The target is a CopG family ribbon-helix-helix protein from Streptomycetaceae.

Target sequence: MTQHAEPTGAQGETGVKDFTRLSVNINDDTAEALKRLKSAKGISITEAVRRAVALYDLVDRETGDTGKLQIVDDGNVREILLLG

Starting minibinder: SRTLTITLKGKSKSVDSNGRVTLTRTADVRVVDKNGNVKDYEASGTLTYDDDGDDGDEVEFTFSYEPLNEESEDDKWIIQLIEQLMFVLLLLQ

Predicted starting complex, target first:
Amino acid sequence: MTQHAEPTGAQGETGVKDFTRLSVNINDDTAEALKRLKSAKGISITEAVRRAVALYDLVDRETGDTGKLQIVDDGNVREILLLG
Amino acid sequence: SRTLTITLKGKSKSVDSNGRVTLTRTADVRVVDKNGNVKDYEASGTLTYDDDGDDGDEVEFTFSYEPLNEESEDDKWIIQLIEQLMFVLLLLQ
């Protein structure tokens, strides 16, 4: 594996970071979405997955059962629901 | 449980002579917690990528925010959430 995740310039020279490898099967719709993000804007599959999971987790934790996420654009309000 | 309201403001797109695209988005963010406490932020994000779509081109994302209220340590999760939202909003632009 030639991935170079440079240590963050750490004083800890033992600071080789271990990453958790993820291997999952994904459906065709998900594969196409990742392919579009890569070809359109150059987002790596790793970055896209990391961002999507982080967003889902944070929204799920913070809005819970009764909270909500709203996007207001030009006076139009849309409610975004990730779990309901 | 909390209510987050993101009010989208300015957006821009520019392309340089090499085909690098820069997208910028600003937003006002209001968070209301279960007790009715309100925290407001101004947020800005910039996404830069190569319109050519070649493999190996790097995507850059920059995020900044300004709290309009006094910050506390409990606000770190809010900032992380706002950052991720700005990134996704730029991808959808």
């Amino acid at each position: 594996m030639t991935q170079h995740a440079e240590p963050t310039g750490a004083q800890g020279e033992t600071g080789v970071k271990d990453f958790t490898r993820l291997s999952v099967n994904i459906n065709d719709d998900t594969a196409e979405a990742l392919k579009r993000l890569k070809s359109a804007k150059g987002i790596s599959i790793t970055e896209a997955v990391r961002r999507a999971v982080a967003l889902y987790d944070l929204v799920d934790r913070e809005t819970g059962d009764t909270g909500k996420l709203q996007i207001v654009d030009d006076g139009n309000v849309r409610e975004i629901l990730l779990l309901g | 449980s909390r209510t987050l309201t993101i009010t989208l403001k300015g957006k821009s797109k520019s392309v340089d002579s090499n085909g690098r695209v820069t997208l910028t988005r600003t937003a006002d963010v209001r968070v209301v917690d279960k007790n009715g406490n309100v925290k407001d932020y101004e947020a800005s994000g910039t996404l830069t990528y190569d319109d050519d779509g070649d493999d190996g081109d790097e995507v850059e994302f920059t995020f900044s925010y300004e709290p309009l209220n006094e910050e506390s340590e409990d606000d770190k999760w809010i900032i992380q959430l706002i950052e991720q939202l700005m990134f996704v909003l730029l991808l959808l632009q």

All structures and effects here come from a model that predicts and rates the interface, not from measurement.

## Mutant 1: position 1

Changing S to P at position 1, in the binder's N-terminal loop, leaves predicted binding about unchanged. The serine hydrogen-bonds to target T66, whereas proline only grazes target E62, T63, T66 and G67. That terminal hydrogen bond therefore seems dispensable. The starting design remains the incumbent.

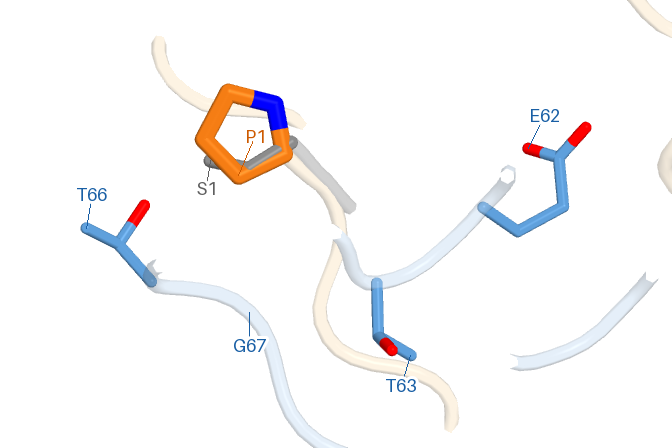
S to P at position 1, with the old side chain gray, the new one orange, and target E62, T63, T66 and G67 blue. These views use one predicted model apiece and draw its polar contacts as dashes; a bond that most other predictions lack is treated as absent in the text.

## Mutant 2: position 85

L to H at position 85, in the binder's helix, is predicted to destabilize the complex and is dropped. The leucine rests against target L55 and L69. Histidine cannot be placed reliably, but a polar ring is plausibly a poor partner for these hydrophobic side chains.

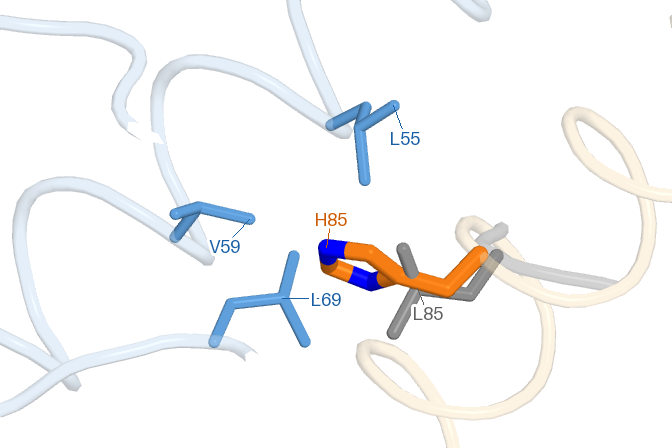
L to H at position 85, laid onto the incumbent's pose, with target L55, V59 and L69.

## Mutant 3: position 85 again

With L to M at position 85, the design ranks about level with the incumbent, so leucine stays. This pose is also uncertain, leaving it unknown whether methionine reaches target L55 and L69. The contrast with histidine suggests that hydrophobic character matters more here than exact shape.

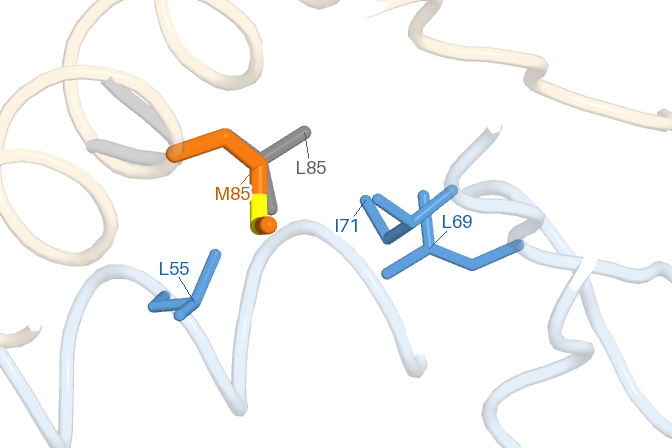
L to M at position 85, with target L55, L69 and I71.

## Mutant 4: position 4

L to I at position 4, in the binder's first strand, gives much higher predicted affinity, and this mutant becomes the incumbent. Both residues make backbone hydrogen bonds with target K68 and Q70, but isoleucine also packs against target T63 and L69. Its β-branched side chain suits a strand and probably fits this surface better.

The binder's helix changes contacts too. Its E83 gains a salt bridge to target R51 and its F87 reaches target I43 and E47, while its L81 loses target L58 and V59 and its L85 loses target L55.

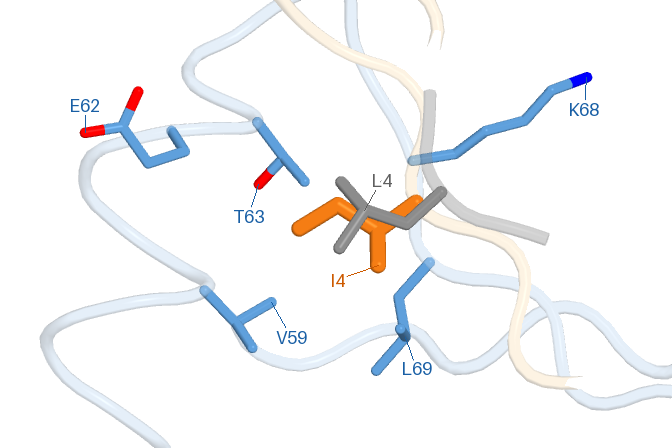
L to I at position 4, with target V59, E62, T63, K68 and L69.

## Mutant 5: positions 8, 87 and 90

This mutant combines L to M at position 8, F to M at position 87 and L to A at position 90. It ranks far lower and is discarded. In the incumbent, strand residue L8 lies against target I71 and D73 and pairs with the backbone of target V72. On the binder's helix, F87 covers target I43, E47 and R51, while L90 only brushes target K41. Disturbing position 8 or 87 seems the likelier cause, but the pose is unreliable and no single mutation can be blamed.

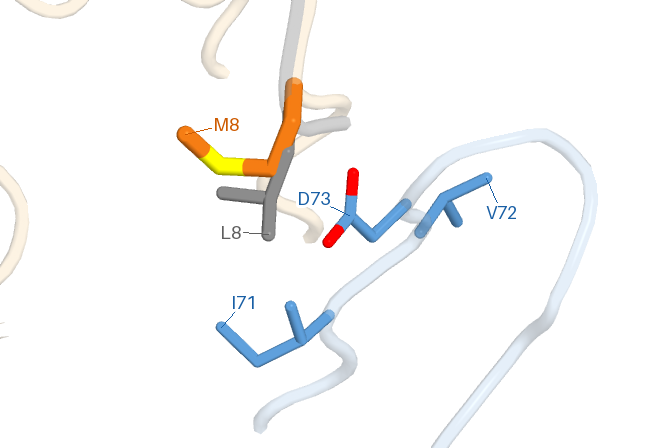
L to M at position 8, with target I71, V72 and D73.

## Mutant 6: position 2

R to K at position 2, in the first strand, is computed to be favorable and is carried forward. Lysine keeps the salt bridge to target E62 and the backbone hydrogen bonds to target E62 and K68, giving up only arginine's packing against that glutamate. Either positive side chain complements the acidic site, and the contacts do not explain the gain.

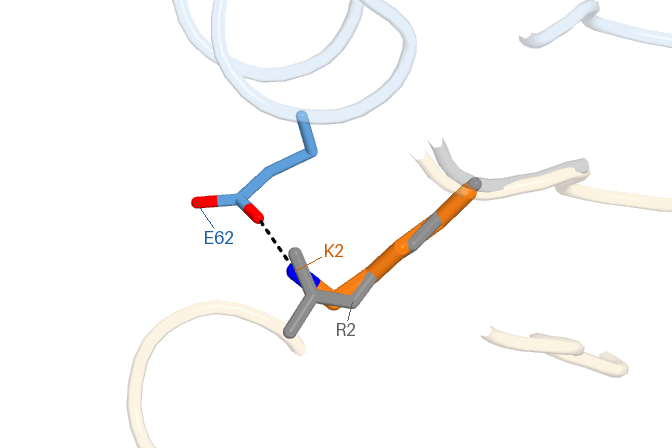
R to K at position 2, beside target E62.

## Mutant 7: position 53

After G to I at position 53, in a binder loop, predicted binding is reduced, so glycine stays. Glycine sits at the fringe of target G42, and isoleucine makes only glancing contact with target K41 and G42. Meanwhile binder Y49 loses its packing against target K41, binder L91 loses its backbone hydrogen bond to that lysine, and binder F87 leaves target I43. The added bulk may unsettle this region while contributing little itself.

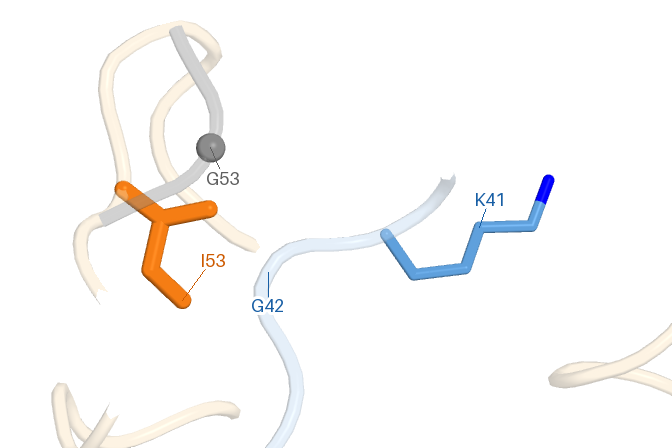
G to I at position 53, with target K41 and G42.

## Mutant 8: position 6

I to L at position 6, in the first strand, ranks lower and is not kept. Either isomer hydrogen-bonds through its backbone to target Q70 and V72 and touches target I71. Elsewhere, binder S1, I4 and F61 lose packing against target T66, T63 and P7, respectively, while binder L81 gains target L58, V59 and E62. These mixed shifts offer no clear cause.

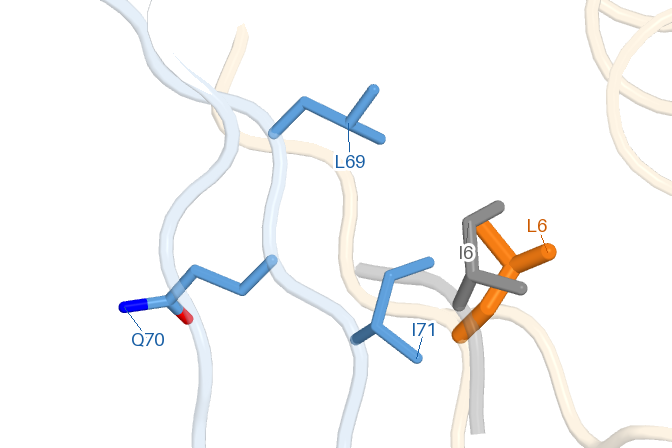
I to L at position 6, with target L69, Q70 and I71.

## Mutant 9: position 87

F to K at position 87, in the helix, is predicted to destabilize the complex severely, and the incumbent stands. The aromatic ring spans target I43, E47 and R51, whereas lysine retains only the arginine, a residue of like charge. The salt bridge from binder E83 to target R51 also disappears. Lost ring packing and charge repulsion probably both contribute, and new contacts such as binder I6 with target L69 do not compensate.

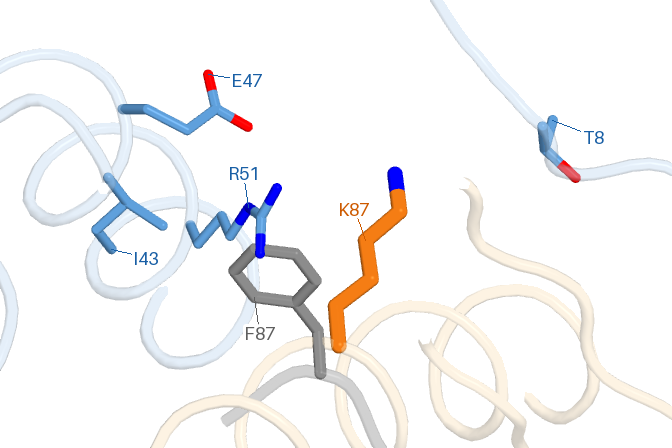
F to K at position 87, with target T8, I43, E47 and R51.

## Mutant 10: position 77

W to M at position 77, also in the helix, is computed to be roughly neutral and is not adopted. Tryptophan leans on target E62, and methionine reaches both target R61 and E62. Binder I78 and L81 gain packing along the same target helix, while binder I4, L23 and F61 lose contacts elsewhere. The large indole ring appears replaceable.

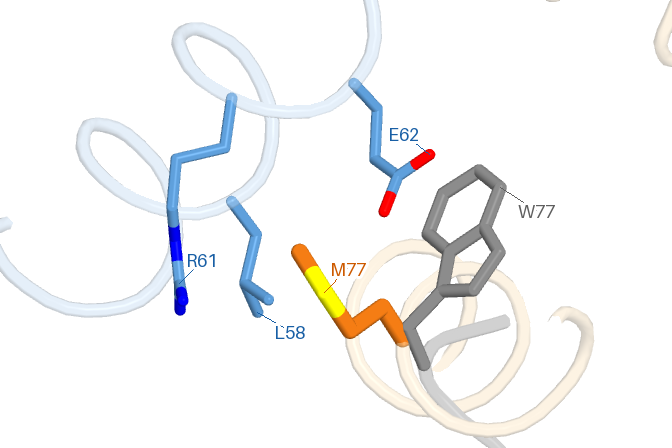
W to M at position 77, with target L58, R61 and E62.

## Mutant 11: positions 59, 61 and 77

V to S at position 59, F to Y at position 61 and W to N at position 77 come together. Predicted binding is improved, and all three enter the incumbent.

In a binder loop, S59 trades valine's contact with target I43 for packing against target G42 and a hydrogen bond to its backbone, a natural role for a small hydroxyl side chain. In the binder's fourth strand, Y61 keeps the contact with target R51 but not with target P7. Binder N77 meets target L58 instead of E62, while binder I78 takes up target E62 and binder L81 gains target L58 and V59. The new hydrogen bond and the helix packing may both help, but the three contributions cannot be separated.

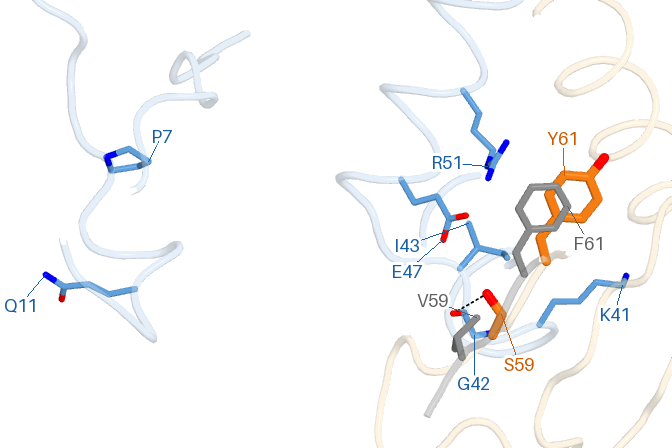
V to S at position 59 and F to Y at position 61, with target residues including P7, G42, I43 and R51.

## Mutant 12: positions 61, 81 and 87

With Y to E at position 61, L to A at position 81 and F to A at position 87, predicted affinity is far lower, and the set is rejected. Binder E61 replaces ring packing with a salt bridge to target R51. However, binder A81 scarcely reaches the target L58, V59 and E62 patch that leucine covers, and binder A87 has no lasting contact where phenylalanine meets target I43 and R51. Shortening two large helix side chains probably outweighs the new charge pair, although no mutation is isolated.

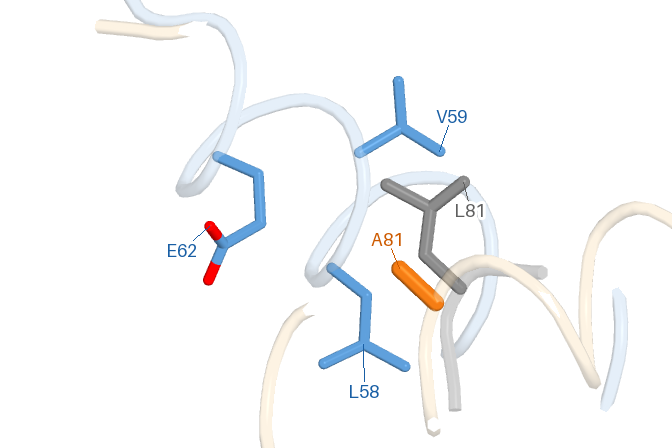
L to A at position 81, with target L58, V59 and E62.

## Mutant 13: position 6 again

I to L at position 6, now made in the current incumbent, leaves predicted binding essentially unchanged, and isoleucine is retained. The backbone bonds to target Q70 and V72 and the contact with target I71 again persist. Binder L23, E83 and L85 gain contacts with target K41, R51 and L55, respectively, while binder Q84 loses target A54. The cost of this swap seems to depend on the surrounding sequence, though neither background favors leucine.

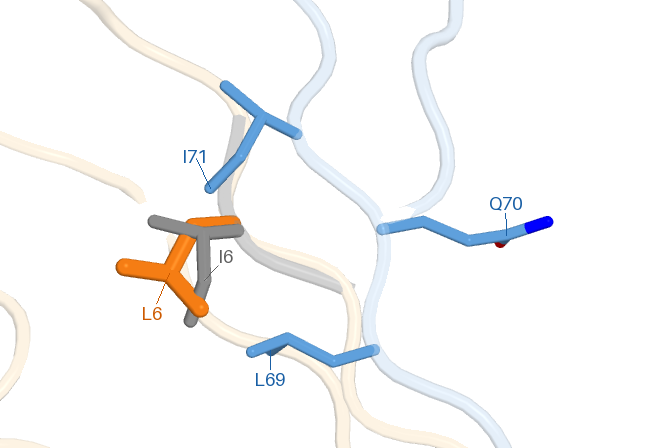
I to L at position 6, alongside target L69, Q70 and I71.

## Mutant 14: position 23

L to E at position 23, in the second strand, ranks about the same and is not carried forward. Leucine hardly meets target K41, whereas glutamate forms a salt bridge with it. Binder K11 also pairs with target D73. Against that, binder R25 brings a like charge near target K41, and binder I6 and L8 lose their packing against target I71. The gains and losses may cancel.

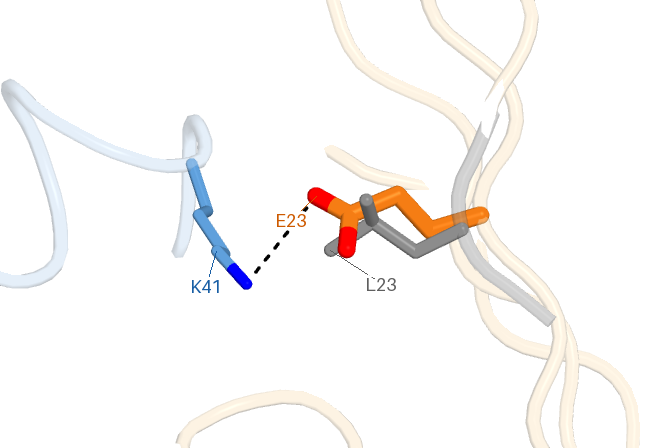
L to E at position 23, beside target K41.

## Mutant 15: positions 5, 49 and 50

The combination of T to H at position 5, Y to D at position 49 and D to E at position 50 is computed to be strongly unfavorable and is dropped. Binder H5 preserves threonine's hydrogen bond to target Q70. In the binder's third strand, D49 all but loses tyrosine's contact with target K41, and E50 gives up a marginal one with target A40. An aromatic ring may suit the lysine's long carbon chain better than a short acid does, but position 49 is not tested alone.

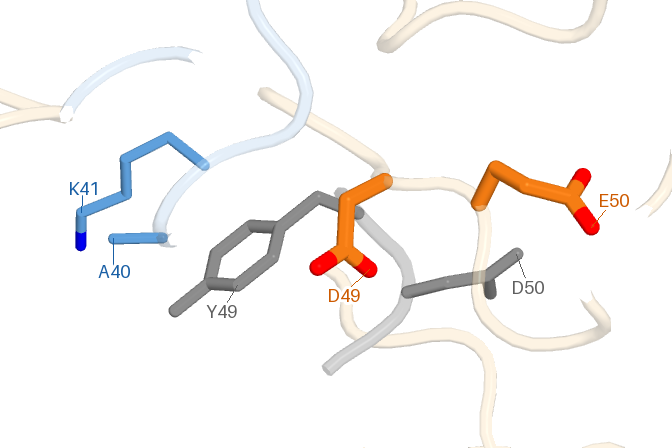
Y to D at position 49 and D to E at position 50, with target A40 and K41.

## Mutant 16: position 91

L to F at position 91, near the end of the helix, lowers predicted affinity, so leucine stays. Phenylalanine keeps contact with target L37 and K41 and adds target I43, but the backbone hydrogen bond to target K41 is lost. Binder Y61 also comes away from target R51. The ring may be too bulky to fit without displacing its neighbors.

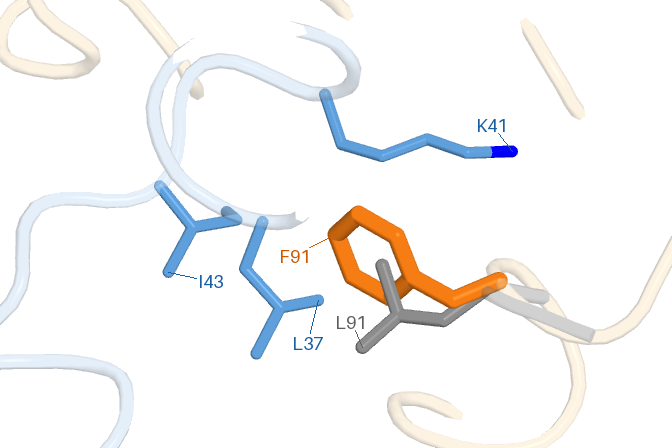
L to F at position 91, with target L37, K41 and I43.

## Mutant 17: position 14

S to T at position 14, in the first strand, has no clear effect on predicted binding, and the incumbent stands. Neither side chain consistently touches the target, which likely explains the tolerance. Binder L91 loses its backbone hydrogen bond to target K41 here too, suggesting that this loss alone does not account for mutants 7 and 16.

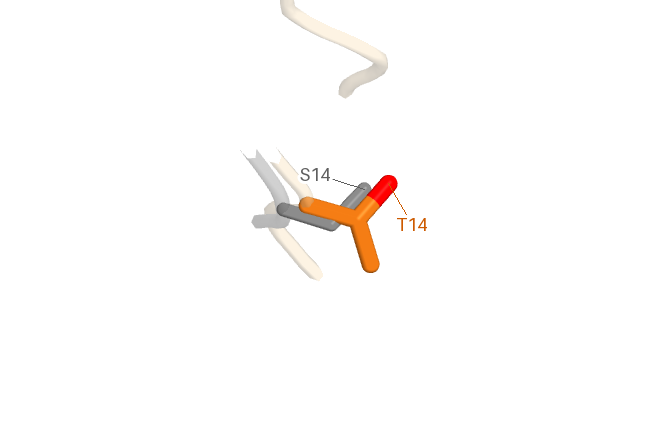
S to T at position 14, with no target residue near enough to draw.

## Mutant 18: position 81

L to R at position 81, in the helix, is predicted to destabilize the complex greatly and is rejected. Leucine sits against target L58, V59 and E62, while the arginine mutant has no dependable pose. Despite the nearby glutamate, a long charged side chain probably fits poorly on this largely hydrophobic patch.

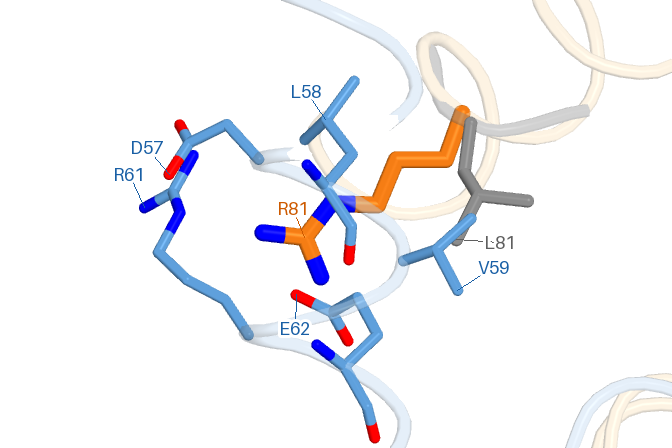
L to R at position 81, laid onto the incumbent's pose, with target D57, L58, V59, R61 and E62.

## The resulting design

The best design overall is mutant 11: SKTITITLKGKSKSVDSNGRVTLTRTADVRVVDKNGNVKDYEASGTLTYDDDGDDGDESEYTFSYEPLNEESEDDKNIIQLIEQLMFVLLLLQ

It carries R to K at position 2, L to I at position 4, V to S at position 59, F to Y at position 61 and W to N at position 77. It ranks far higher than the start, and its interface is predicted with confidence.

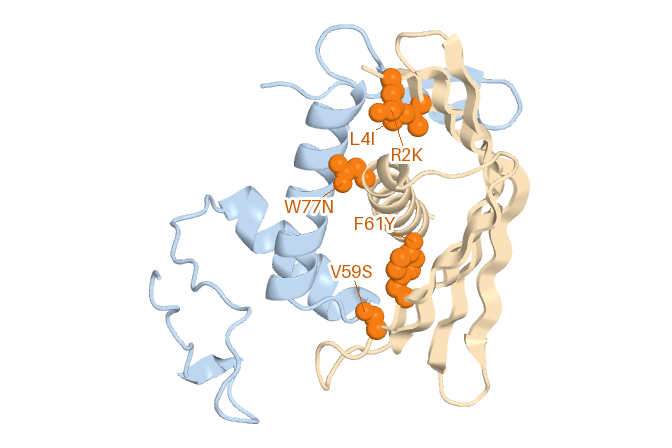
The whole final complex, with the target pale blue, the binder pale orange and side chains that differ from the start as orange spheres.

## What the predictions favor

The predictions favor a binder strand whose positions 2, 4, 6 and 8 pair with the backbone of target K68, Q70 and V72. Isoleucine at position 4, against target L69, gives the largest predicted gain. Lysine is preferred to arginine at position 2, opposite target E62, and isoleucine matches or beats leucine at position 6.

They also favor a hydrophobic face on the binder's helix: leucine at 81 against target L58 and V59, leucine or methionine at 85, phenylalanine at 87 across target I43 and R51, and leucine at 91 against target L37 and K41. Binder Q84 and V88 both contact target L55 but are never varied. Binder Y49, S59, Y61 and N77 have support only from combined mutations.

The changes to avoid are positive charge at binder positions 81 and 87, histidine at 85, and added bulk at 53 or 91. Trimming positions 81 and 87 to alanine is also suspect. Neither mutant with a new glutamate bridging to target K41 or R51 ranks higher, so the predictions favor preserving well-fitted nonpolar packing over adding charge pairs.